# Nanobody replacements against a Fibrella Immunity 53 family protein

The nanobody covers a set of strands and adjoining loops on an Immunity 53 family protein from Fibrella, a surface that mixes aromatic and aliphatic side chains with several acidic ones. All structures are computed, and each outcome is inferred from the predicted interface rather than measured.

Target sequence: MNELQSTLQWISDWFKVNCDGDWEHENQIMIQTISNPGWLLTVDLSDTTLENIEREETFDNSETDWYFYTISEKKFTGSGDLSKLPSLLYAFQENALLSQE

Starting nanobody: QVQLVESGGGLVQAGGSLRLSCAVSGRTYGILLAGWFRQAPGKEREFVATIDLVTGRTLYADSVKGRFTISRDTAKNMVFLQMNSLKIEDTALYYCAVTRAVLSTNPDRPSKYKYWGQGTQVTVSS

Computed backbone of the complex, before any changes:
Amino acid sequence: MNELQSTLQWISDWFKVNCDGDWEHENQIMIQTISNPGWLLTVDLSDTTLENIEREETFDNSETDWYFYTISEKKFTGSGDLSKLPSLLYAFQENALLSQE
Amino acid sequence: QVQLVESGGGLVQAGGSLRLSCAVSGRTYGILLAGWFRQAPGKEREFVATIDLVTGRTLYADSVKGRFTISRDTAKNMVFLQMNSLKIEDTALYYCAVTRAVLSTNPDRPSKYKYWGQGTQVTVSS
């Protein structure tokens, strides 16, 4: 399984671990395109180990090589150029793994 | 680097209207949220309106609901505030602000916004 496939499986398992019959009705992982152009990844973090984390990461090399994410107000919010969807998924996974320690 | 320039302020009689504009330039990619804030002399900066630049959803302070409308022109990187039925208490320095966070369910606080303009003065006279 390549790195991206493993990350997607991990994210699925992470979501499953947080399900309790109610949480999954109020909390979502969303992936969408944005008009920059680029990707937007949002993950609701209420009642997870990430909910109180405050973090910001910026990377801005050029208008075709950029990403940003924040964790704040119980939400992961990441955006990046069209090549950065894997990078955003990896960033979410990394933060979630650190919070489990 | 993101630059914001407000325009459209001025002197107007109570009951009148003004339209504020905010031109956003520079490294604007990934900006998701725009808002208007205001500050009267001797008061803290207060929330006026915000717009989610992706969905177009808006949030307004109670004091301006039904009178003010926030909007955007995504192609021109512009944000607007249409102010109708102006009152003397609307007198303030009006700031445009943007950030890479998404709209929350709570009234937005100035600390959420990373980039700010220098403001445009709105003065409402009787």

Numbering is sequential along each chain, with no antibody scheme, and residues belong to the binder unless marked as the target's. Initially, R27 and Y29 of CDR1 engage target D60, Y29 also lies against target W66 and F68, and the G30 backbone bonds to target N36. V54 of CDR2 meets target I34. In CDR3, R100 and V102 rest on target F68 and T77, while K112 and K114 pair with target E73 and E56. Each round modifies the template, the best design so far, and is ranked against it.

Round 1. Y29W, L32F and R109K together rank far lower. The first two enlarge CDR1 side chains, one beside the target's aromatic rings and one grazing target I34 and L40, whereas R109 has no lasting contact. The variant cannot be placed reliably, so the cause is unresolved.

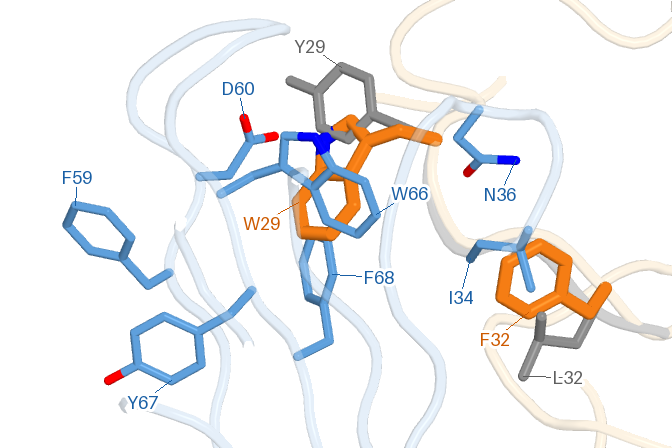
Y29W and L32F are overlaid on the template pose near target I34, D60, W66 and F68, with old side chains gray, new ones orange and target residues blue. Dashes in these pictures mark polar contacts in a single prediction; the text counts only contacts that most of the models share.

Round 2. T55D, T105E and K112R leave the ranking essentially unchanged. Arginine keeps the lysine's salt bridge to target E73 and also lies against that residue, while neither new acid finds a steady partner. The starting design remains the template.

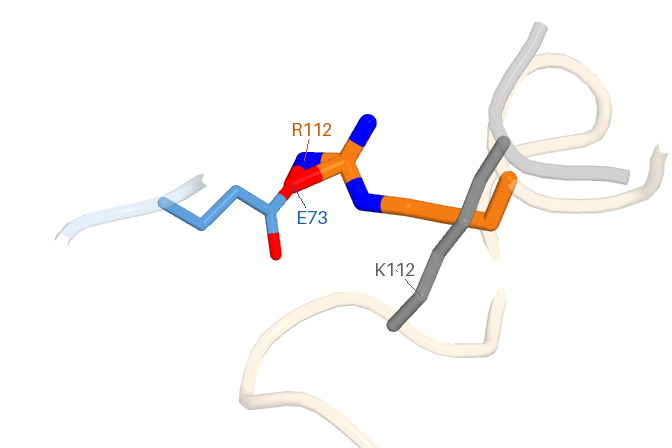
K112R is shown with target E73.

Round 3. The predicted effect of R27Y, Y29F and L32F is strongly negative. The replacements remove both the charge and the hydroxyl that bond to target D60. That loss may explain why no dependable pose emerges, although the larger ring at 32 could contribute.

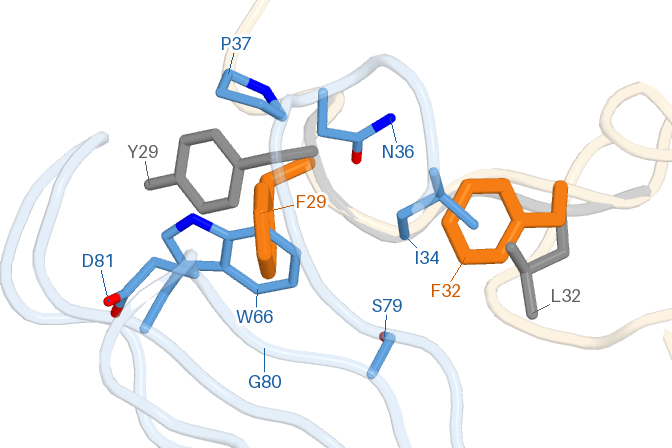
Y29F and L32F are overlaid on the template pose near target I34, N36 and W66.

Round 4. With Y29W and N106S, the design ranks higher. Tryptophan gives up tyrosine's contact with target N36 but still hydrogen-bonds to target D60 and covers target S62, E63, W66 and F68. Its broader ring plausibly suits this patch, though S106, without a steady contact here, could help indirectly. Both enter the template, and the loss in round 1 now points toward L32F or R109K.

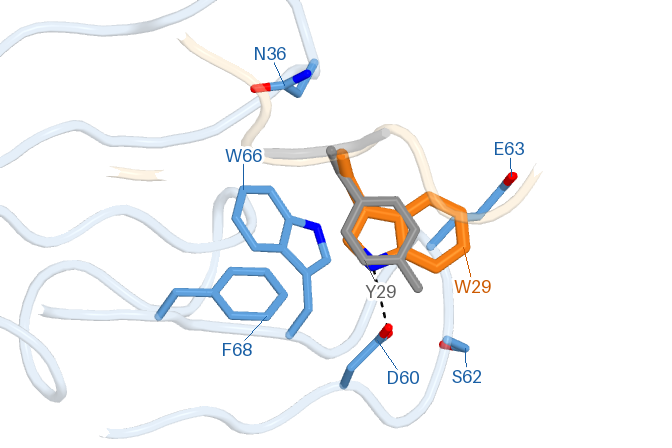
Y29W is shown among target N36, D60, S62, E63, W66 and F68.

Round 5. R27K, R100L and T105H have a large negative predicted effect. In the template, R27 pairs with target D60, R100 rests on target F68, and T105 brushes target E73. Lysine keeps the charge at 27 but offers fewer hydrogen-bonding options. The variant's placement is too uncertain to show which change matters.

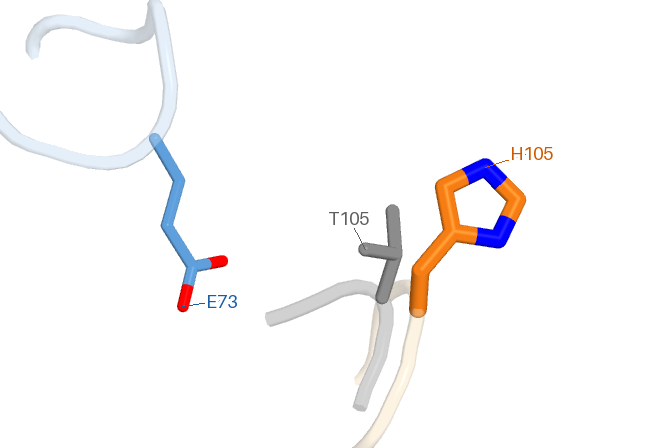
T105H is overlaid on the template pose beside target E73.

Round 6. The pair R100H and S104R ranks far lower. One shortens the side chain on target F68, and the other lengthens a hydrogen-bond partner of target E73. Both seem chemically reasonable, yet no reliable complex results, and the contacts do not explain why.

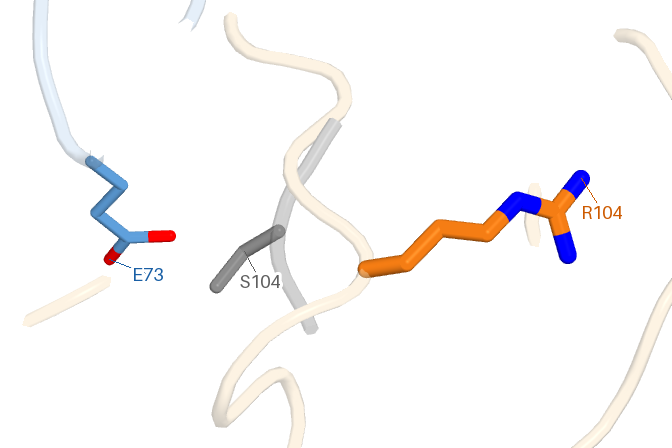
S104R is overlaid on the template pose beside target E73.

Round 7. For L32V and V54G, the predicted effect is sharply negative. V54 sits against target I34 and L40, which L32 touches lightly. Shrinking both probably leaves this hydrophobic patch poorly covered, although the new pose is uncertain.

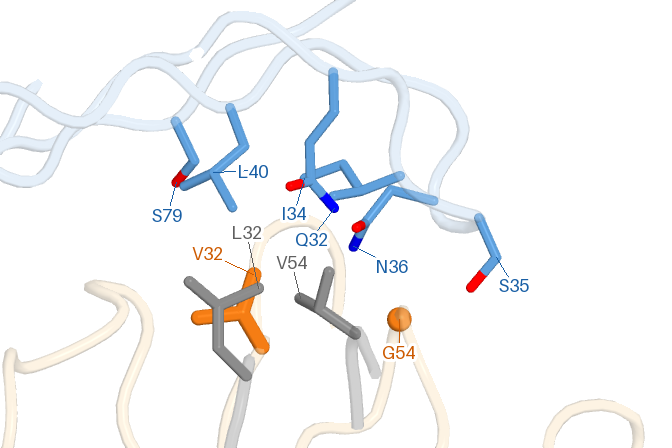
V54G and L32V are shown near target I34, N36 and L40.

Round 8. I31F, A101T and L103I rank lower. Phenylalanine only skims target N36, as isoleucine does. Position 101 trades light contacts with target F68, T77 and S79 for one with target E56, and position 103 retains only target L40. The two β-branched side chains may fit less well against the strands.

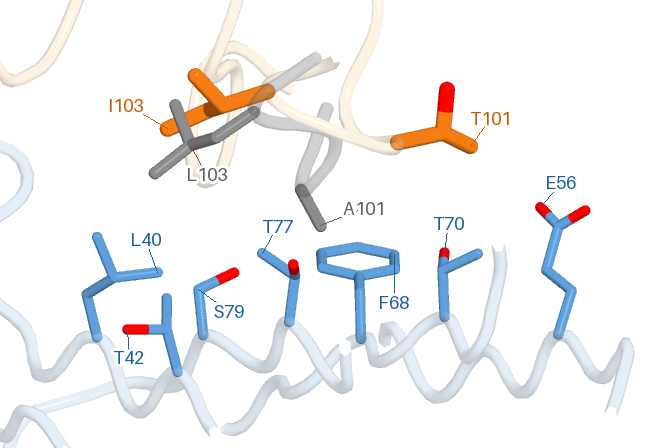
A101T and L103I are shown with target L40, E56, T70 and T77.

Round 9. A variant carrying T28N, L32Y and L103M ranks much lower. The original residues make only glancing contacts, T28 with target N36 and both leucines around target L40. No trustworthy pose is found. Every replacement of L32 so far accompanies a large drop, which suggests a preference for leucine without isolating it.

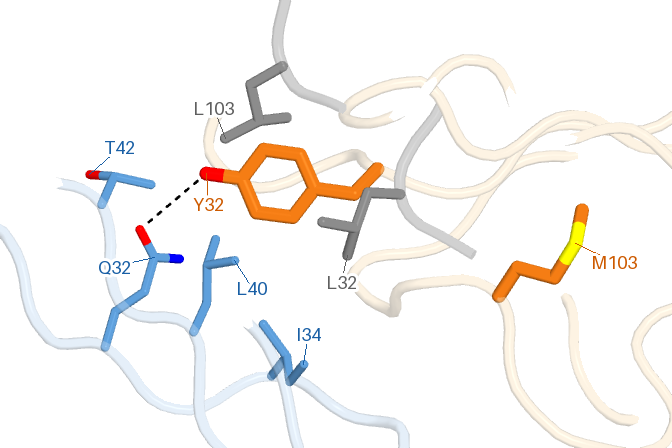
L32Y and L103M are shown near target Q32, I34, L40 and T42.

Round 10. G30S, L103D and S104L give a strongly negative predicted effect. They add a side chain where the backbone bonds to target N36, put a charge near hydrophobic target L40, and remove a hydroxyl bonded to target E73. Any of these could account for the poorly defined complex.

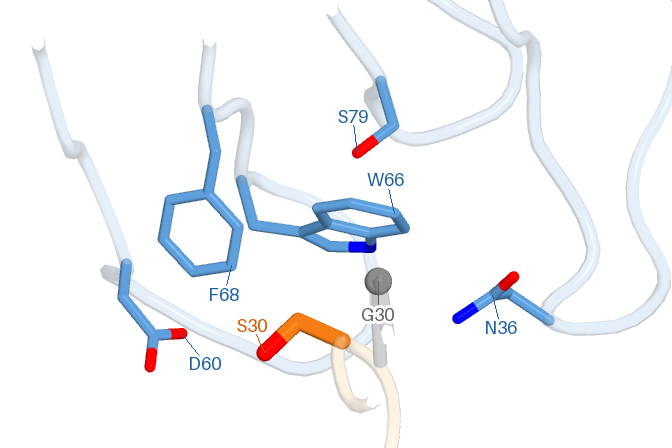
G30S is shown with target N36, D60, W66, F68 and S79.

Round 11. Combining G30T with R100K ranks the design far lower. Lysine preserves the charge over target F68 but lacks arginine's flat end group, and threonine may crowd the backbone's approach to target N36. Without a credible pose, both explanations remain tentative.

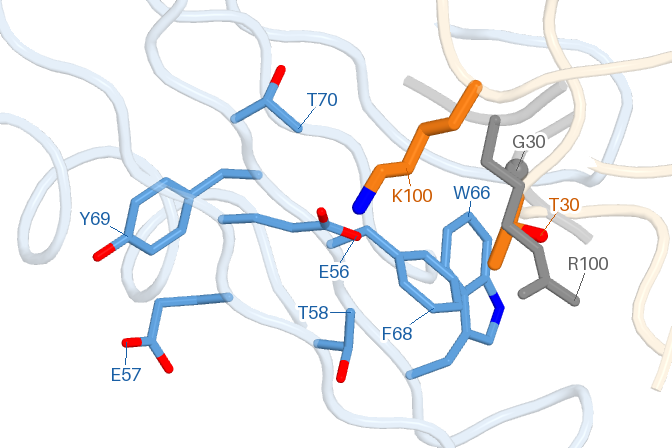
R100K and G30T are overlaid on the template pose near target E56, W66, F68 and T70.

Round 12. The predicted effect of T99D, R100H and P107A is positive. Histidine takes over arginine's contact with target F68, and positions 99 and 107 have no steady partner before or after. S106, however, gains hydrogen bonding to target E73, perhaps because removing the adjacent proline lets CDR3 adjust. All three are carried forward. Given round 6, the value of H100 appears to depend on its surroundings.

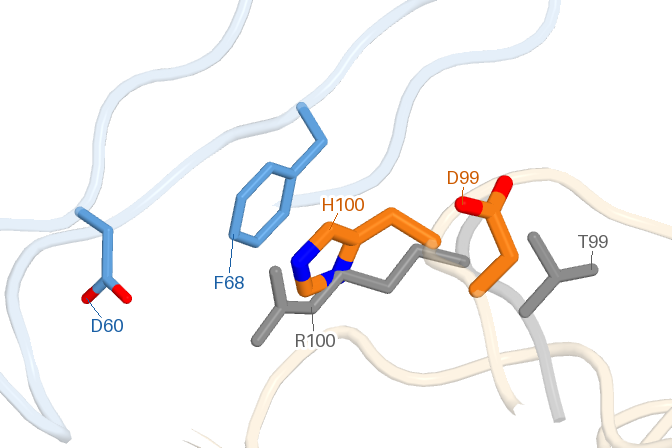
R100H and T99D are shown with target D60 and F68.

Round 13. W29E with T105S ranks far lower. Glutamate loses all of tryptophan's contacts, plausibly because it lacks a ring and is repelled by target D60 and E63. The binder adopts another pose, in which position 105 bonds to target D60 instead of target E73.

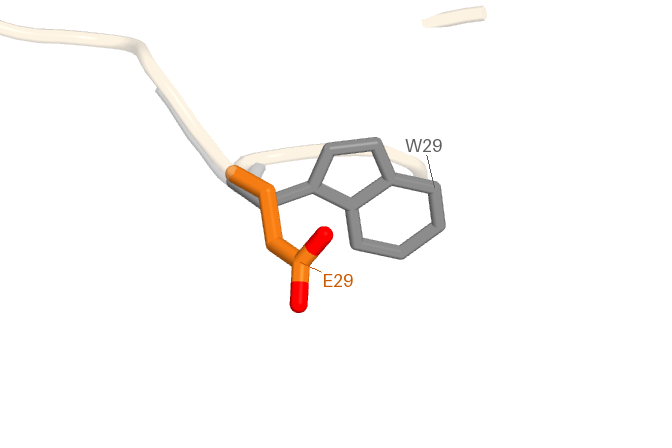
W29E is shown with the template overlaid on the variant.

Round 14. R27Y, S104M and S106M rank far below the template. They remove the salt bridge to target D60 and two hydroxyls that bond to target E73. Methionine cannot donate such bonds, so both acidic sites probably suffer, and the binder's position becomes uncertain.

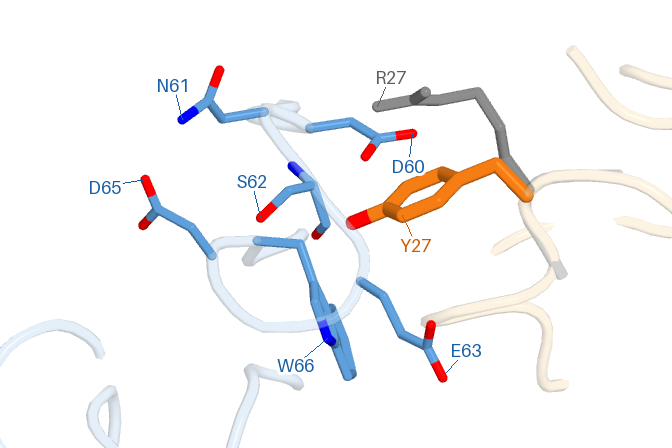
R27Y is overlaid on the template pose near target D60, N61 and S62.

Round 15. With G30T, L32Q and V54Y, the predicted effect is heavily negative. Threonine adds bulk near target N36, while a polar amide and a large ring replace the aliphatic groups facing target I34 and L40. Poor fit is a plausible cause, but no reliable pose confirms it.

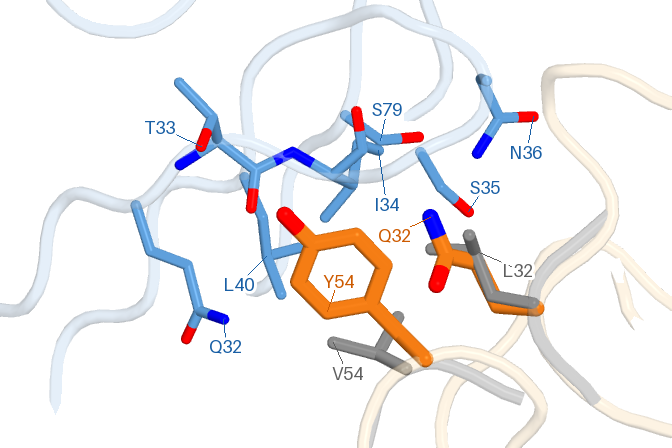
V54Y and L32Q are overlaid on the template pose near target I34, N36 and L40.

Round 16. T55D, V102A and S104R rank higher. Alanine keeps valine's contact with target T77, arginine lies along target E73 in place of serine's hydrogen bond, and D55 has no steady partner. A101 now settles on target T70, so the smaller residue at 102 may let CDR3 sit closer, even though D99 approaches the like charge of target E56. All three join the template, including the S104R that shared in the loss of round 6.

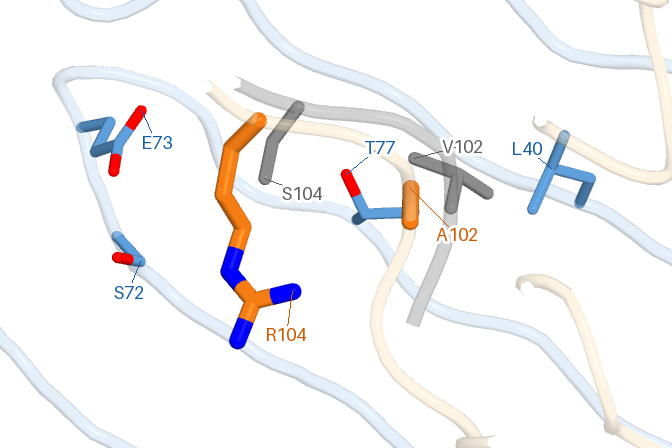
V102A and S104R are shown with target L40, S72, E73 and T77.

Round 17. The set W29Y, R104T and S106N has a large negative predicted effect. Tyrosine and threonine keep their predecessors' partners, but N106 holds target E73 only through a backbone bond. R27 also loses its bond to the backbone of target D60, and G30 its bond to target N36. Several small losses across both loops may add up.

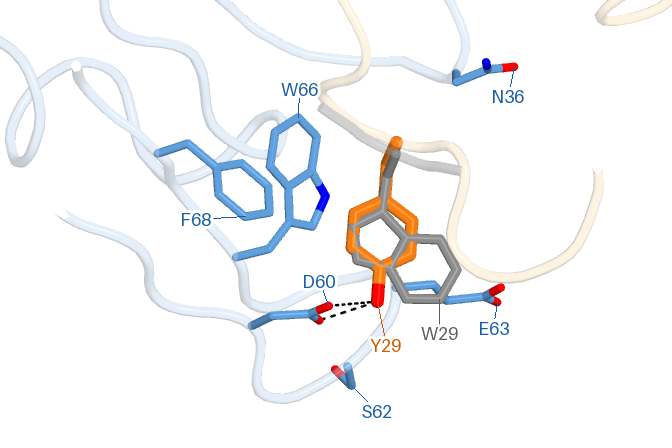
W29Y is shown among target N36, D60, S62, E63, W66 and F68.

Round 18. R27N and S106M rank much lower. Short, neutral asparagine loses arginine's hold on target D60 and N61. The binder shifts pose, and position 106 leaves target E73 to graze target E63, consistent with losing an anchor in each loop.

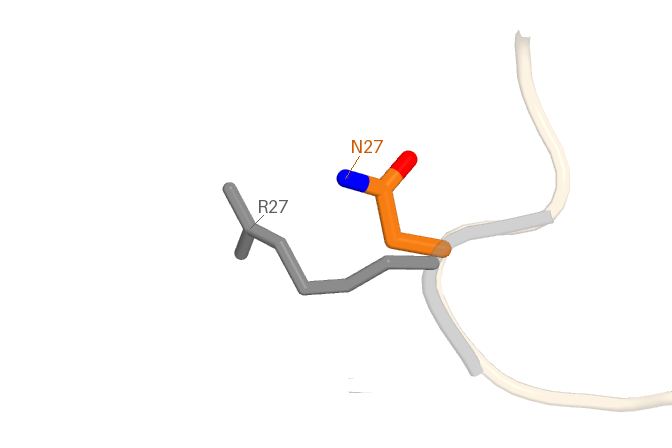
R27N is shown with the template overlaid on the variant.

Round 19. For R27S and W29N, the predicted effect is strongly negative. The pose changes, and neither small polar residue keeps a steady contact. Together they apparently cannot replace the charge and ring surface presented to target D60 and its neighbours.

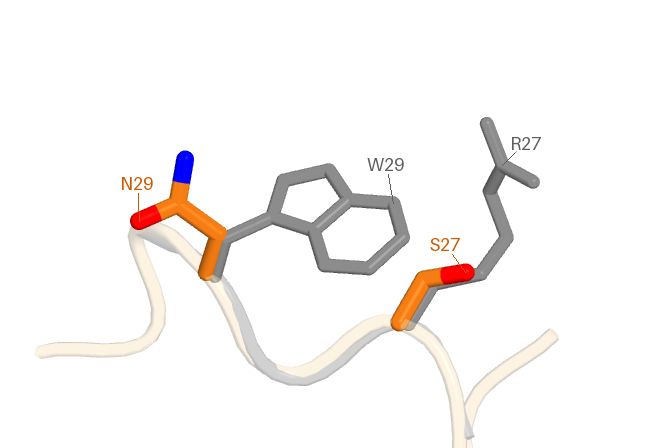
W29N and R27S are shown with the template overlaid on the variant.

The best design comes from round 16 and ranks far higher than the start, with a confidently predicted interface. It carries Y29W, T55D, T99D, R100H, V102A, S104R, N106S and P107A.

Final nanobody: QVQLVESGGGLVQAGGSLRLSCAVSGRTWGILLAGWFRQAPGKEREFVATIDLVDGRTLYADSVKGRFTISRDTAKNMVFLQMNSLKIEDTALYYCAVDHAALRTSADRPSKYKYWGQGTQVTVSS

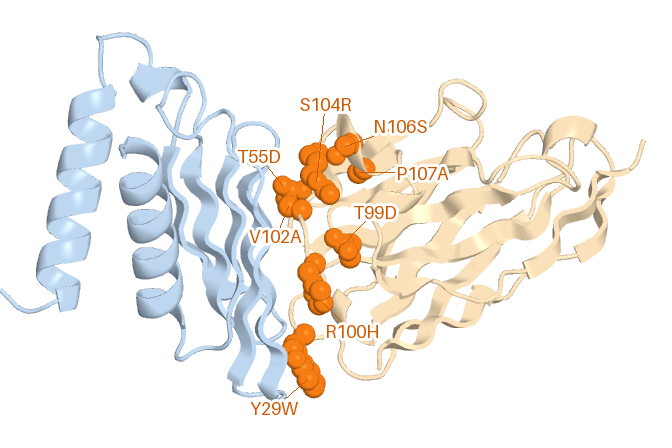
The final complex is shown with the target pale blue, the binder pale orange and side chains that differ from the start as orange spheres.

Because replacements always come in groups, preferences at single positions are inferences. In CDR1, the predictions favor arginine at 27 to pair with target D60, tryptophan at 29 to bond to that acid and cover target W66, and glycine at 30 beside target N36. Medium aliphatic residues, L32 and V54, suit target I34 and L40. In CDR3, the favored combination is H100 on target F68, small alanines at 101 and 102 against target T70 and T77, and R104 with the hydroxyl-bearing T105 and S106 around target E73. The predictions disfavor losing R27, placing a small polar or acidic residue at 29, adding a side chain at 30, resizing 32 or 54, and exchanging the hydrogen-bond donors around target E73 for hydrophobic groups.